# Fitting a helical minibinder to a DUF1667 protein

Our target is a DUF1667 domain-containing protein from Bacillota: METKEMICIVCPVGCHMQISEDKESETGYRVTGATCNRGPIYGVKELSNPTRLLTSTVKIHGGILPRIPVRTDTEIPKNKIFEVMEVINSIELNAPIKMGQILADNVLGLGVNIISSKSVSA

We start from this 84-residue minibinder: MSEREKIREMAKEIKELLSEAIEKVKDKDPDLAEFFREMAENLEDLMEDDREIFFLMAMNVKRTLFAFNKEFGERMEEIFRKYL

Folding the sequences together gives this model.
């Protein structure tokens, strides 16, 4: 039942919205402060299916650095972060690695890859 | 101090430390500087929603800083002792 505030980024108006649960509405949420229908749609999506880009490091052998920075190449559902971090923490690499190289493909069937954020030569 | 307030203060200190790390490397390794900025944004996004994931990511930041700059890694350890 907590009311959340957010700013709609769909158009230049930048409506200040307040969003709360409303079991009687079609979406399950009540949005006030929006001047068009696109604001409520944006706000409900952010509350119901939040996503994040994820950054971390993985162990690397055969280079001068003990770990290299990695990231997801697209956003992942927030409720999958723990599982994705477990996958990332299991990765061990051998130099060389190039920036952007895919280190794990389609993690957990999410359509998301773990990629290197840095090149490391052997 | 409440658990939520501890997390906010810890996140603030970690963000400040990452900002120092960014300034130290940005001219010589802009890709690493961008990576540190992304780490700070990730941590800040998580501090209000999920305490378990926040601490997982904070441990990830500590490990990262030790790998790239031992002094900053040691400062992360001090932050952990202060809040945990």
């Amino acid at each position: 039942m907590e009311t959340k505030e957010m700013i709609c980024i769909v158009c230049p108006v930048g409506c200040h919205m307040q969003i709360s649960e409303d079991k009687e509405s079609e979406t399950g949420y009540r949005v006030t402060g929006a001047t068009c229908n696109r604001g409520p749609i944006y706000g409900v999506k952010e509350l119901s299916n939040p996503t994040r880009l994820l950054t971390s490091t993985v162990k690397i052998h055969g280079g001068i650095l003990p770990r290299i920075p990695v990231r997801t190449d697209t956003e992942i559902p927030k409720n999958k972060i723990f599982e994705v971090m477990e996958v990332i923490n299991s990765i061990e690499l051998n130099a060389p690695i190039k920036m952007g190289q895919i280190l794990a493909d389609n993690v957990l069937g999410l359509g998301v890859n773990i990629i290197s954020s840095k090149s490391v030569s052997a | 101090m409440s658990e939520r307030e501890k997390i906010r203060e810890m996140a603030k200190e970690i963000k400040e430390l990452l900002s120092e790390a960014i300034e130290k490397v940005k001219d010589k390794d802009p890709d690493l500087a961008e990576f540190f900025r992304e780490m700070a944004e990730n941590l800040e996004d998580l501090m209000e929603d999920d305490r378990e994931i926040f601490f997982l990511m904070a441990m990830n930041v500590k490990r990262t800083l030790f790998a790239f700059n031992k002094e900053f890694g040691e400062r992360m350890e001090e932050i952990f002792r202060k809040y945990l």

The site centers on the target's strand residues T55, S56 and T57. To one side are its L65, R67, P69 and K118. To the other are its helical I81, F82, M85 and N89, and the positively charged R52 and K78. The binder meets this surface mainly with helices 2 and 3.

Every structure here is computed rather than measured, and so is every outcome, which comes from comparing predicted interfaces. Mutations always refer to the binder, and each variant is built on, and compared with, the best design so far.

## The central strands and their neighboring loops

We begin with D31F+T64Q, which is predicted to be highly detrimental to binding. In the starting design, the binder's D31 rests against target M99, and its T64 against target T57. Both replacements are larger, but the variant has no reliable placement on the target, so we cannot say which causes the trouble.

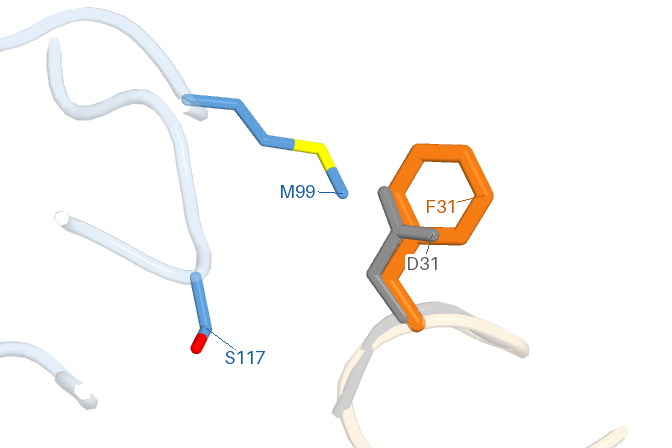
D31F is overlaid on the earlier pose near target M99 and S117, with the old side chain gray, the new one orange and target residues blue. Throughout, dashed lines are the polar contacts of just the one model drawn; some don't hold up in repeat predictions, and the text doesn't count them.

The F35L+N60V+R63P variant is thought to be far less able to bind. The binder's F35 originally covers target T55 through T57 and P69, while its N60 and R63 hydrogen-bond to the target. No trustworthy pose emerges here. Valine cannot make those side-chain bonds, and proline may disrupt helix 3, so there are several suspects.

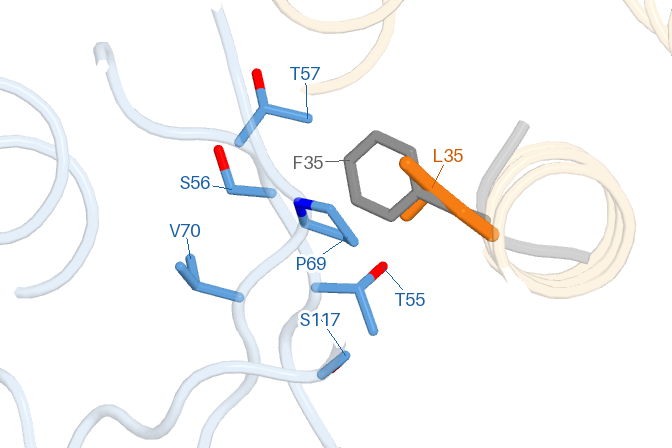
F35L is shown with target T55, S56, T57 and P69.

D29Y+M39F+A67S renders the binder much less potent in the prediction. Tyrosine gives up the charge behind the binder's D29 salt bridge to target K118. The other mutations replace a methionine grazing target T55 and an alanine against target R67. With the new pose uncertain, the lost charge is only one possible explanation.

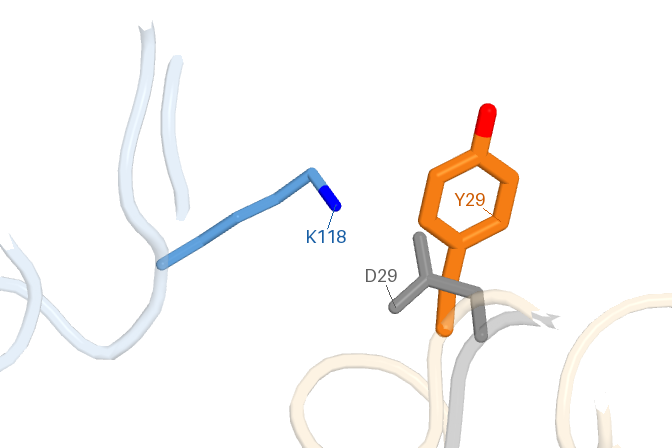
D29Y is overlaid on the earlier pose beside target K118.

Given F68E alone, the variant is expected to fall far short of the starting design. The binder's F68 lies against target L65, and with glutamate there the complex has no dependable arrangement. A charged group is presumably a poor partner for that leucine.

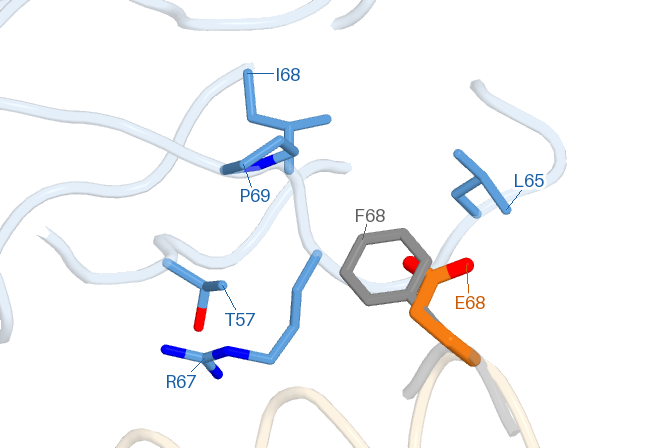
F68E is overlaid on the earlier pose near target L65, R67 and I68.

L32W+F35S+F68Y shifts predicted binding favorably. The binder's L32 has no lasting contact, whereas tryptophan there spreads across target T57, L65, R67, I68, P69 and K118. Serine at binder position 35 keeps only the contact with target P69, and tyrosine at 68 still meets target L65. Perhaps the small serine makes room for the broad indole ring, though we cannot divide the credit. All three mutations carry forward.

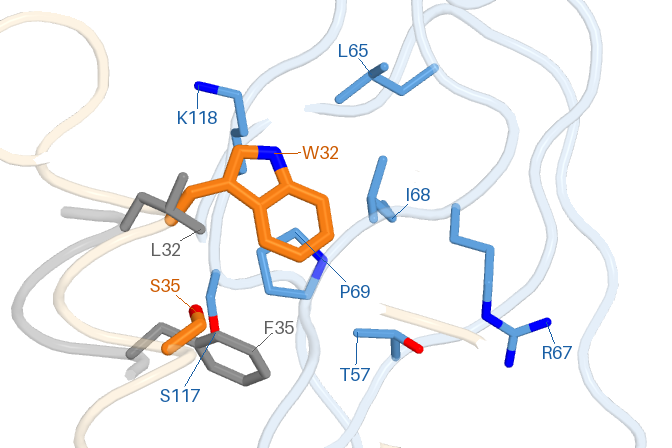
F35S and L32W are shown with target T57, L65, R67, I68, P69 and K118.

Should E38D+N60F+Y68V be adopted, the target is predicted to be held more weakly. Shortening the binder's E38 costs its hydrogen bond to target T55. Phenylalanine at 60 touches target M85 and N89 but loses the asparagine's bonds to target S56 and N89, and valine at 68 hardly reaches target L65. Any of these losses could matter.

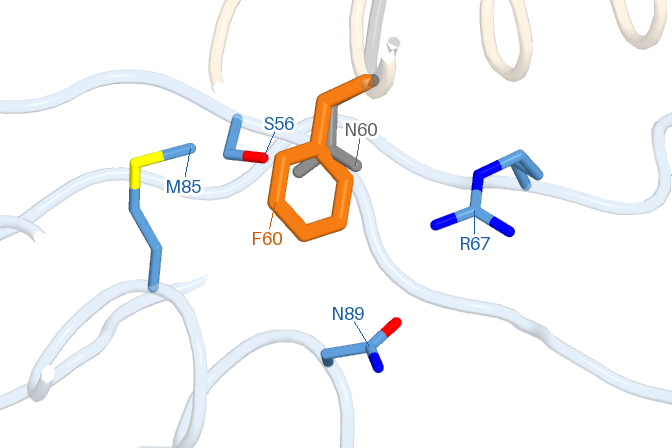
N60F is shown with target S56, R67, M85 and N89.

For binding to the target, E77Q is predicted to be about neutral. This position is on binder helix 4, where neither side chain makes a sustained contact with the target, which probably explains the indifference. We keep glutamate.

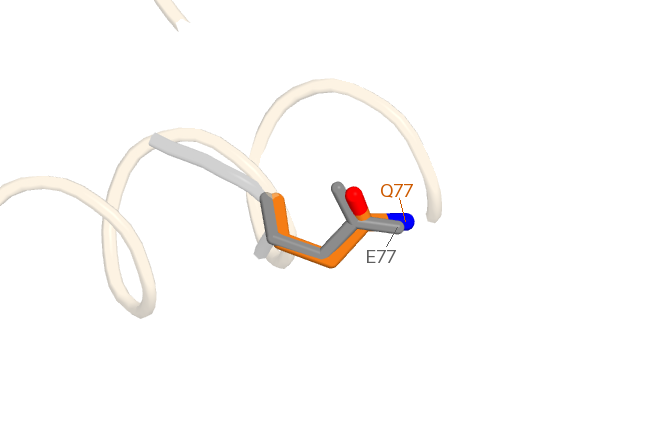
E77Q is shown with no target residue close enough to draw.

The W32L+M57Q variant is thought to leave the binder much less able to bind. Leucine at 32 just brushes target P69, giving up the tryptophan's broad footprint. Glutamine at 57, on helix 3, gains a hydrogen bond to the backbone of target T55 but leaves target M85. The loss of nonpolar contact at both positions likely outweighs that bond.

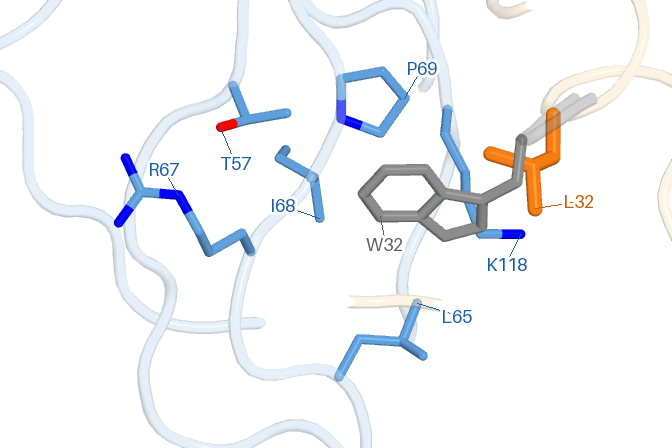
W32L is shown with target T57, L65, R67, I68, P69 and K118.

## The charged edges and the polar center

D29H+D45E renders the binder far less potent, according to the model. The binder's D29 pairs with target K118 and its D45 with target R52. Histidine is mostly uncharged, while glutamate keeps the charge but extends it. Either could upset a salt bridge, although the pose is too uncertain to tell.

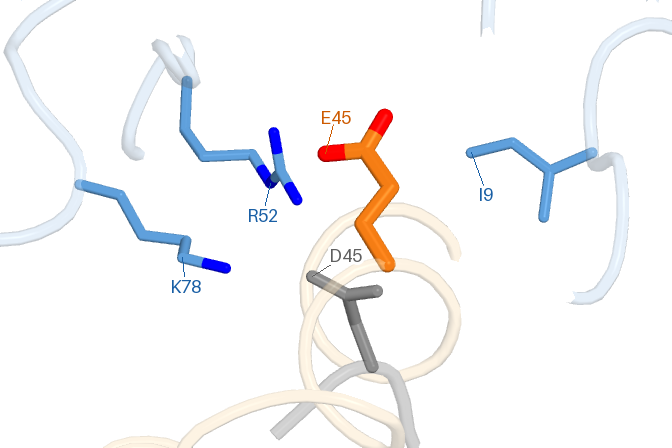
D45E is shown with target I9, R52 and K78.

Given N42Q+T64D, the variant is expected to surpass the best design so far. Glutamine at 42 keeps a hydrogen bond to the backbone of target T55 and lies against that residue, while letting go of target L53 and L54. Aspartate at 64 preserves the threonine's hydrogen bond to target T57 and adds a salt bridge to target R67.

That added negative charge may also ease the repulsion between target R67 and the binder's R63, which now bonds to target T57 and N89. The binder's N60 loses its own hydrogen bonds, so there is a trade. Both mutations carry forward, with their separate contributions unresolved.

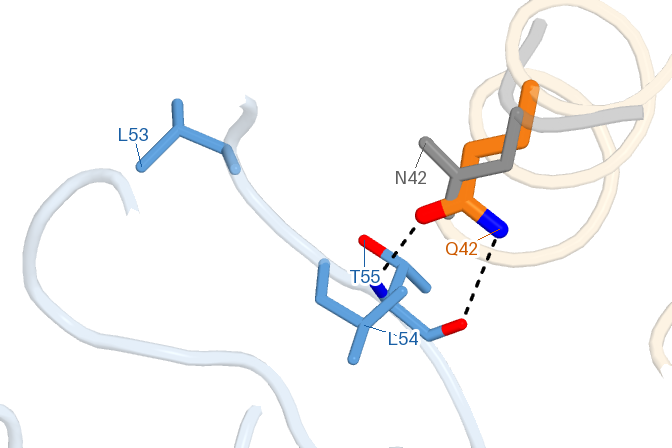
N42Q is shown with target L53, L54 and T55.

E38S+R63Y+A67Y shifts predicted binding very unfavorably. It replaces the binder's E38, bonded to target T55, and R63, bonded to target T57 and N89. It also puts a large ring where alanine sits against target P66 and R67. Lost bonds and crowding are both plausible, but there is no credible pose to inspect.

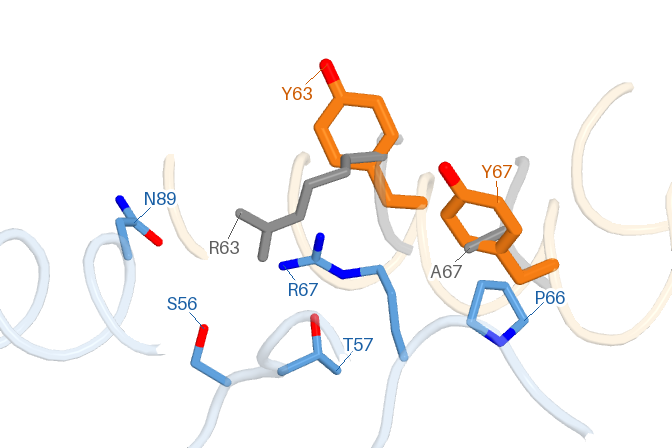
A67Y and R63Y are shown with target S56, T57, P66, R67 and N89.

Should M39V+E52A+N60T be adopted, the target is expected to be held about equally tightly. Valine at 39 touches target T55 just as methionine does, and alanine at 52 picks up target F82. Position 60 makes only glancing contacts before and after. These positions seem tolerant in this setting, and we leave the design unchanged.

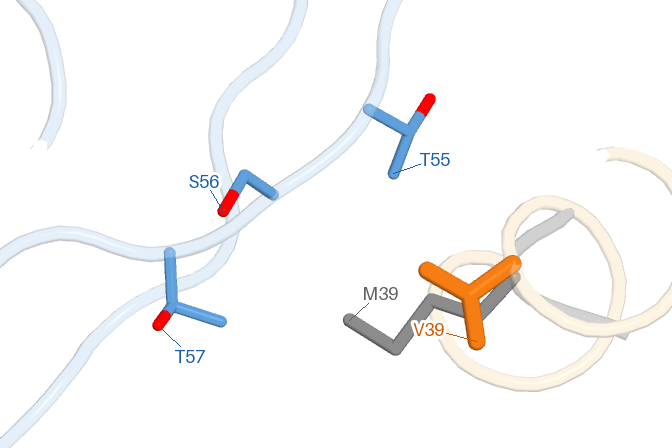
M39V is shown with target T55, S56 and T57.

For binding, D49E+M57N+D64T is predicted to be strongly detrimental. Glutamate at 49 keeps the salt bridge to target K78 and adds one to target R52, while asparagine at 57 puts a polar group against target M85. Threonine at 64 cannot form the salt bridge to target R67, and the binder's R63 loses its bonds to target T57 and N89. Weakening that network is a reasonable explanation, though the polar residue at 57 could contribute.

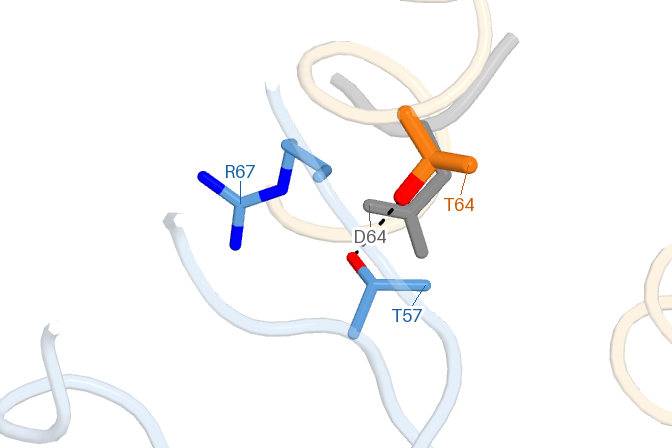
D64T is shown with target T57 and R67.

## The nonpolar patches on either side

The W32F+I53L variant is thought to be much less able to bind the target. Phenylalanine at 32 retains target T57, L65 and P69 but misses target R67, I68 and K118. Leucine at 53 touches the same target residues as isoleucine, I81 and F82. Suspicion therefore falls on the smaller ring, though it is not tested alone.

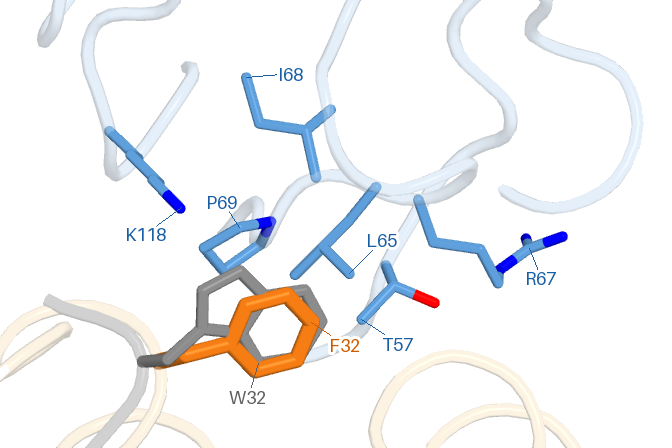
W32F is shown with target T57, L65, R67, I68, P69 and K118.

L56F renders the binder more potent in the prediction. Both side chains lie on target F82 and M85, but an aromatic ring offers a broader face to that phenylalanine and methionine, which probably improves the fit. Nearby, the binder's M57 gains target I81, and its N60 regains contact with target M85 and a hydrogen bond to target N89. This mutation carries forward.

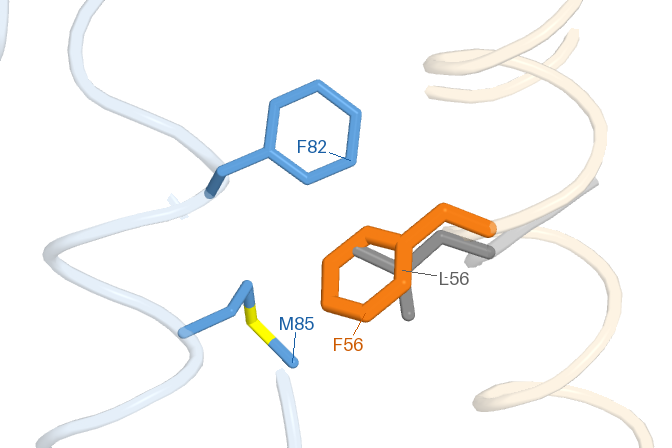
L56F is shown with target F82 and M85.

Given L46K+E48Q+I53M, the variant is expected to fall short of the best design so far. Lysine at 46 brings positive charge near target R52 and K78, and glutamine at 48 removes a negative charge that grazes target K23. Methionine at 53 reaches target I81 as well as F82. The binder's D45 and D49 both lose their salt bridges to target K78, suggesting that a less acidic edge suits this region poorly.

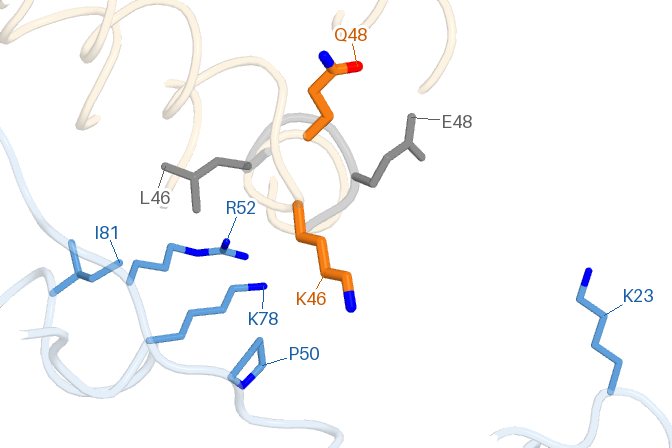
L46K and E48Q are shown with target K23, P50, R52, K78 and I81.

## Around the target's R67

D64E, placed in the best design so far, shifts predicted binding sharply for the worse. The charge is unchanged, and the side chain is just one methylene longer. Glutamate hydrogen-bonds to target S56 and T57, including the T57 backbone, but no longer pairs with target R67. The binder's N60 and R63 also lose bonds to target N89 and S56, respectively. It appears that the charge must sit at the right distance, and new hydrogen bonds do not compensate.

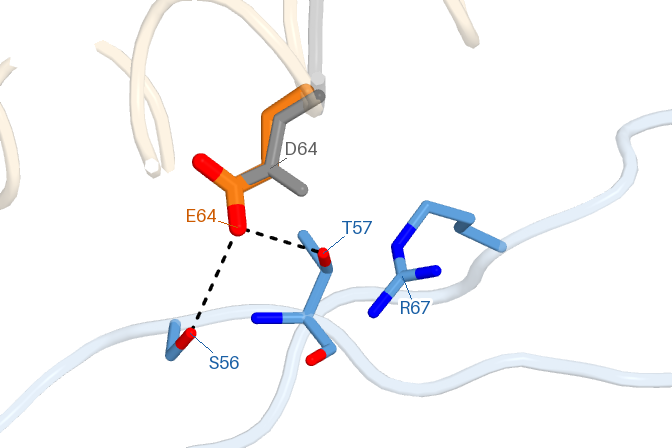
D64E is shown with target S56, T57 and R67.

Should A67E be adopted, the target is predicted to be held about as tightly as before. Glutamate keeps the alanine's contact with target R67, adds a salt bridge to it and touches target P66. The contacts alone don't explain the lack of gain, though that arginine already has the binder's D64 as a partner. We keep alanine.

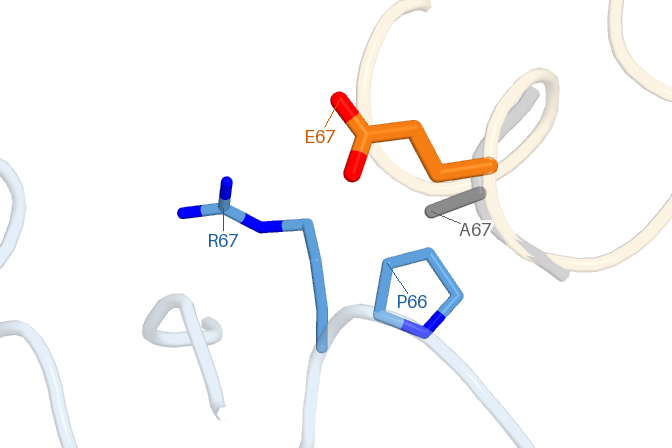
A67E is shown with target P66 and R67.

## What this surface asks of a binder

The best design overall carries L32W+F35S+N42Q+L56F+T64D+F68Y. It has a confidently modelled interface and is predicted to bind far better than the starting design.

Its sequence is: MSEREKIREMAKEIKELLSEAIEKVKDKDPDWAESFREMAEQLEDLMEDDREIFFFMAMNVKRDLFAYNKEFGERMEEIFRKYL

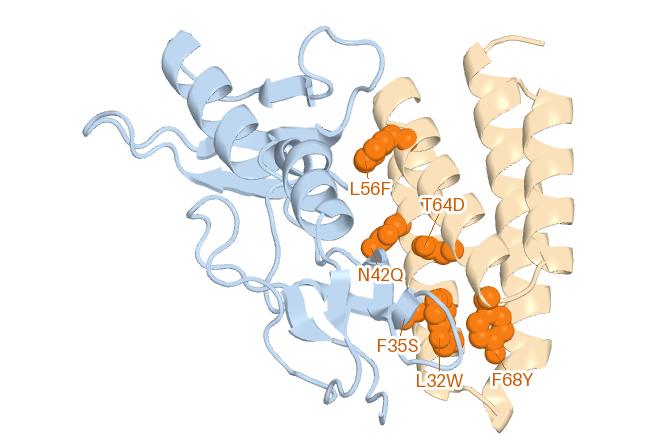
The final complex shows the target in pale blue and the binder in pale orange, with side chains that differ from the start as orange spheres.

The predictions favor aromatic side chains on both flanks of the site. On one, binder W32 spans the target surface from T57 and L65 to P69 and K118, accompanied by a small serine at 35 and an aromatic residue at 68. On the other, binder F56, I53 and M57 cover target I81, F82 and M85.

Between them, the predictions favor well-placed polar groups: binder E38 and Q42 at target T55, binder R63 bonding to target S56, T57 and N89, and a short aspartate at 64 joining target T57 and R67. At the edges, the binder's acidic D29 and D31 meet target K118, while its D45 and D49 serve the target's R52 and K78 patch.

The clearest things to avoid, because each is tested alone, are glutamate at binder position 68 and glutamate in place of aspartate at 64. With less certainty, the predictions also argue against shrinking the binder's W32, making its position 57 polar, removing its charge at 29, or bringing positive charge near target R52 and K78.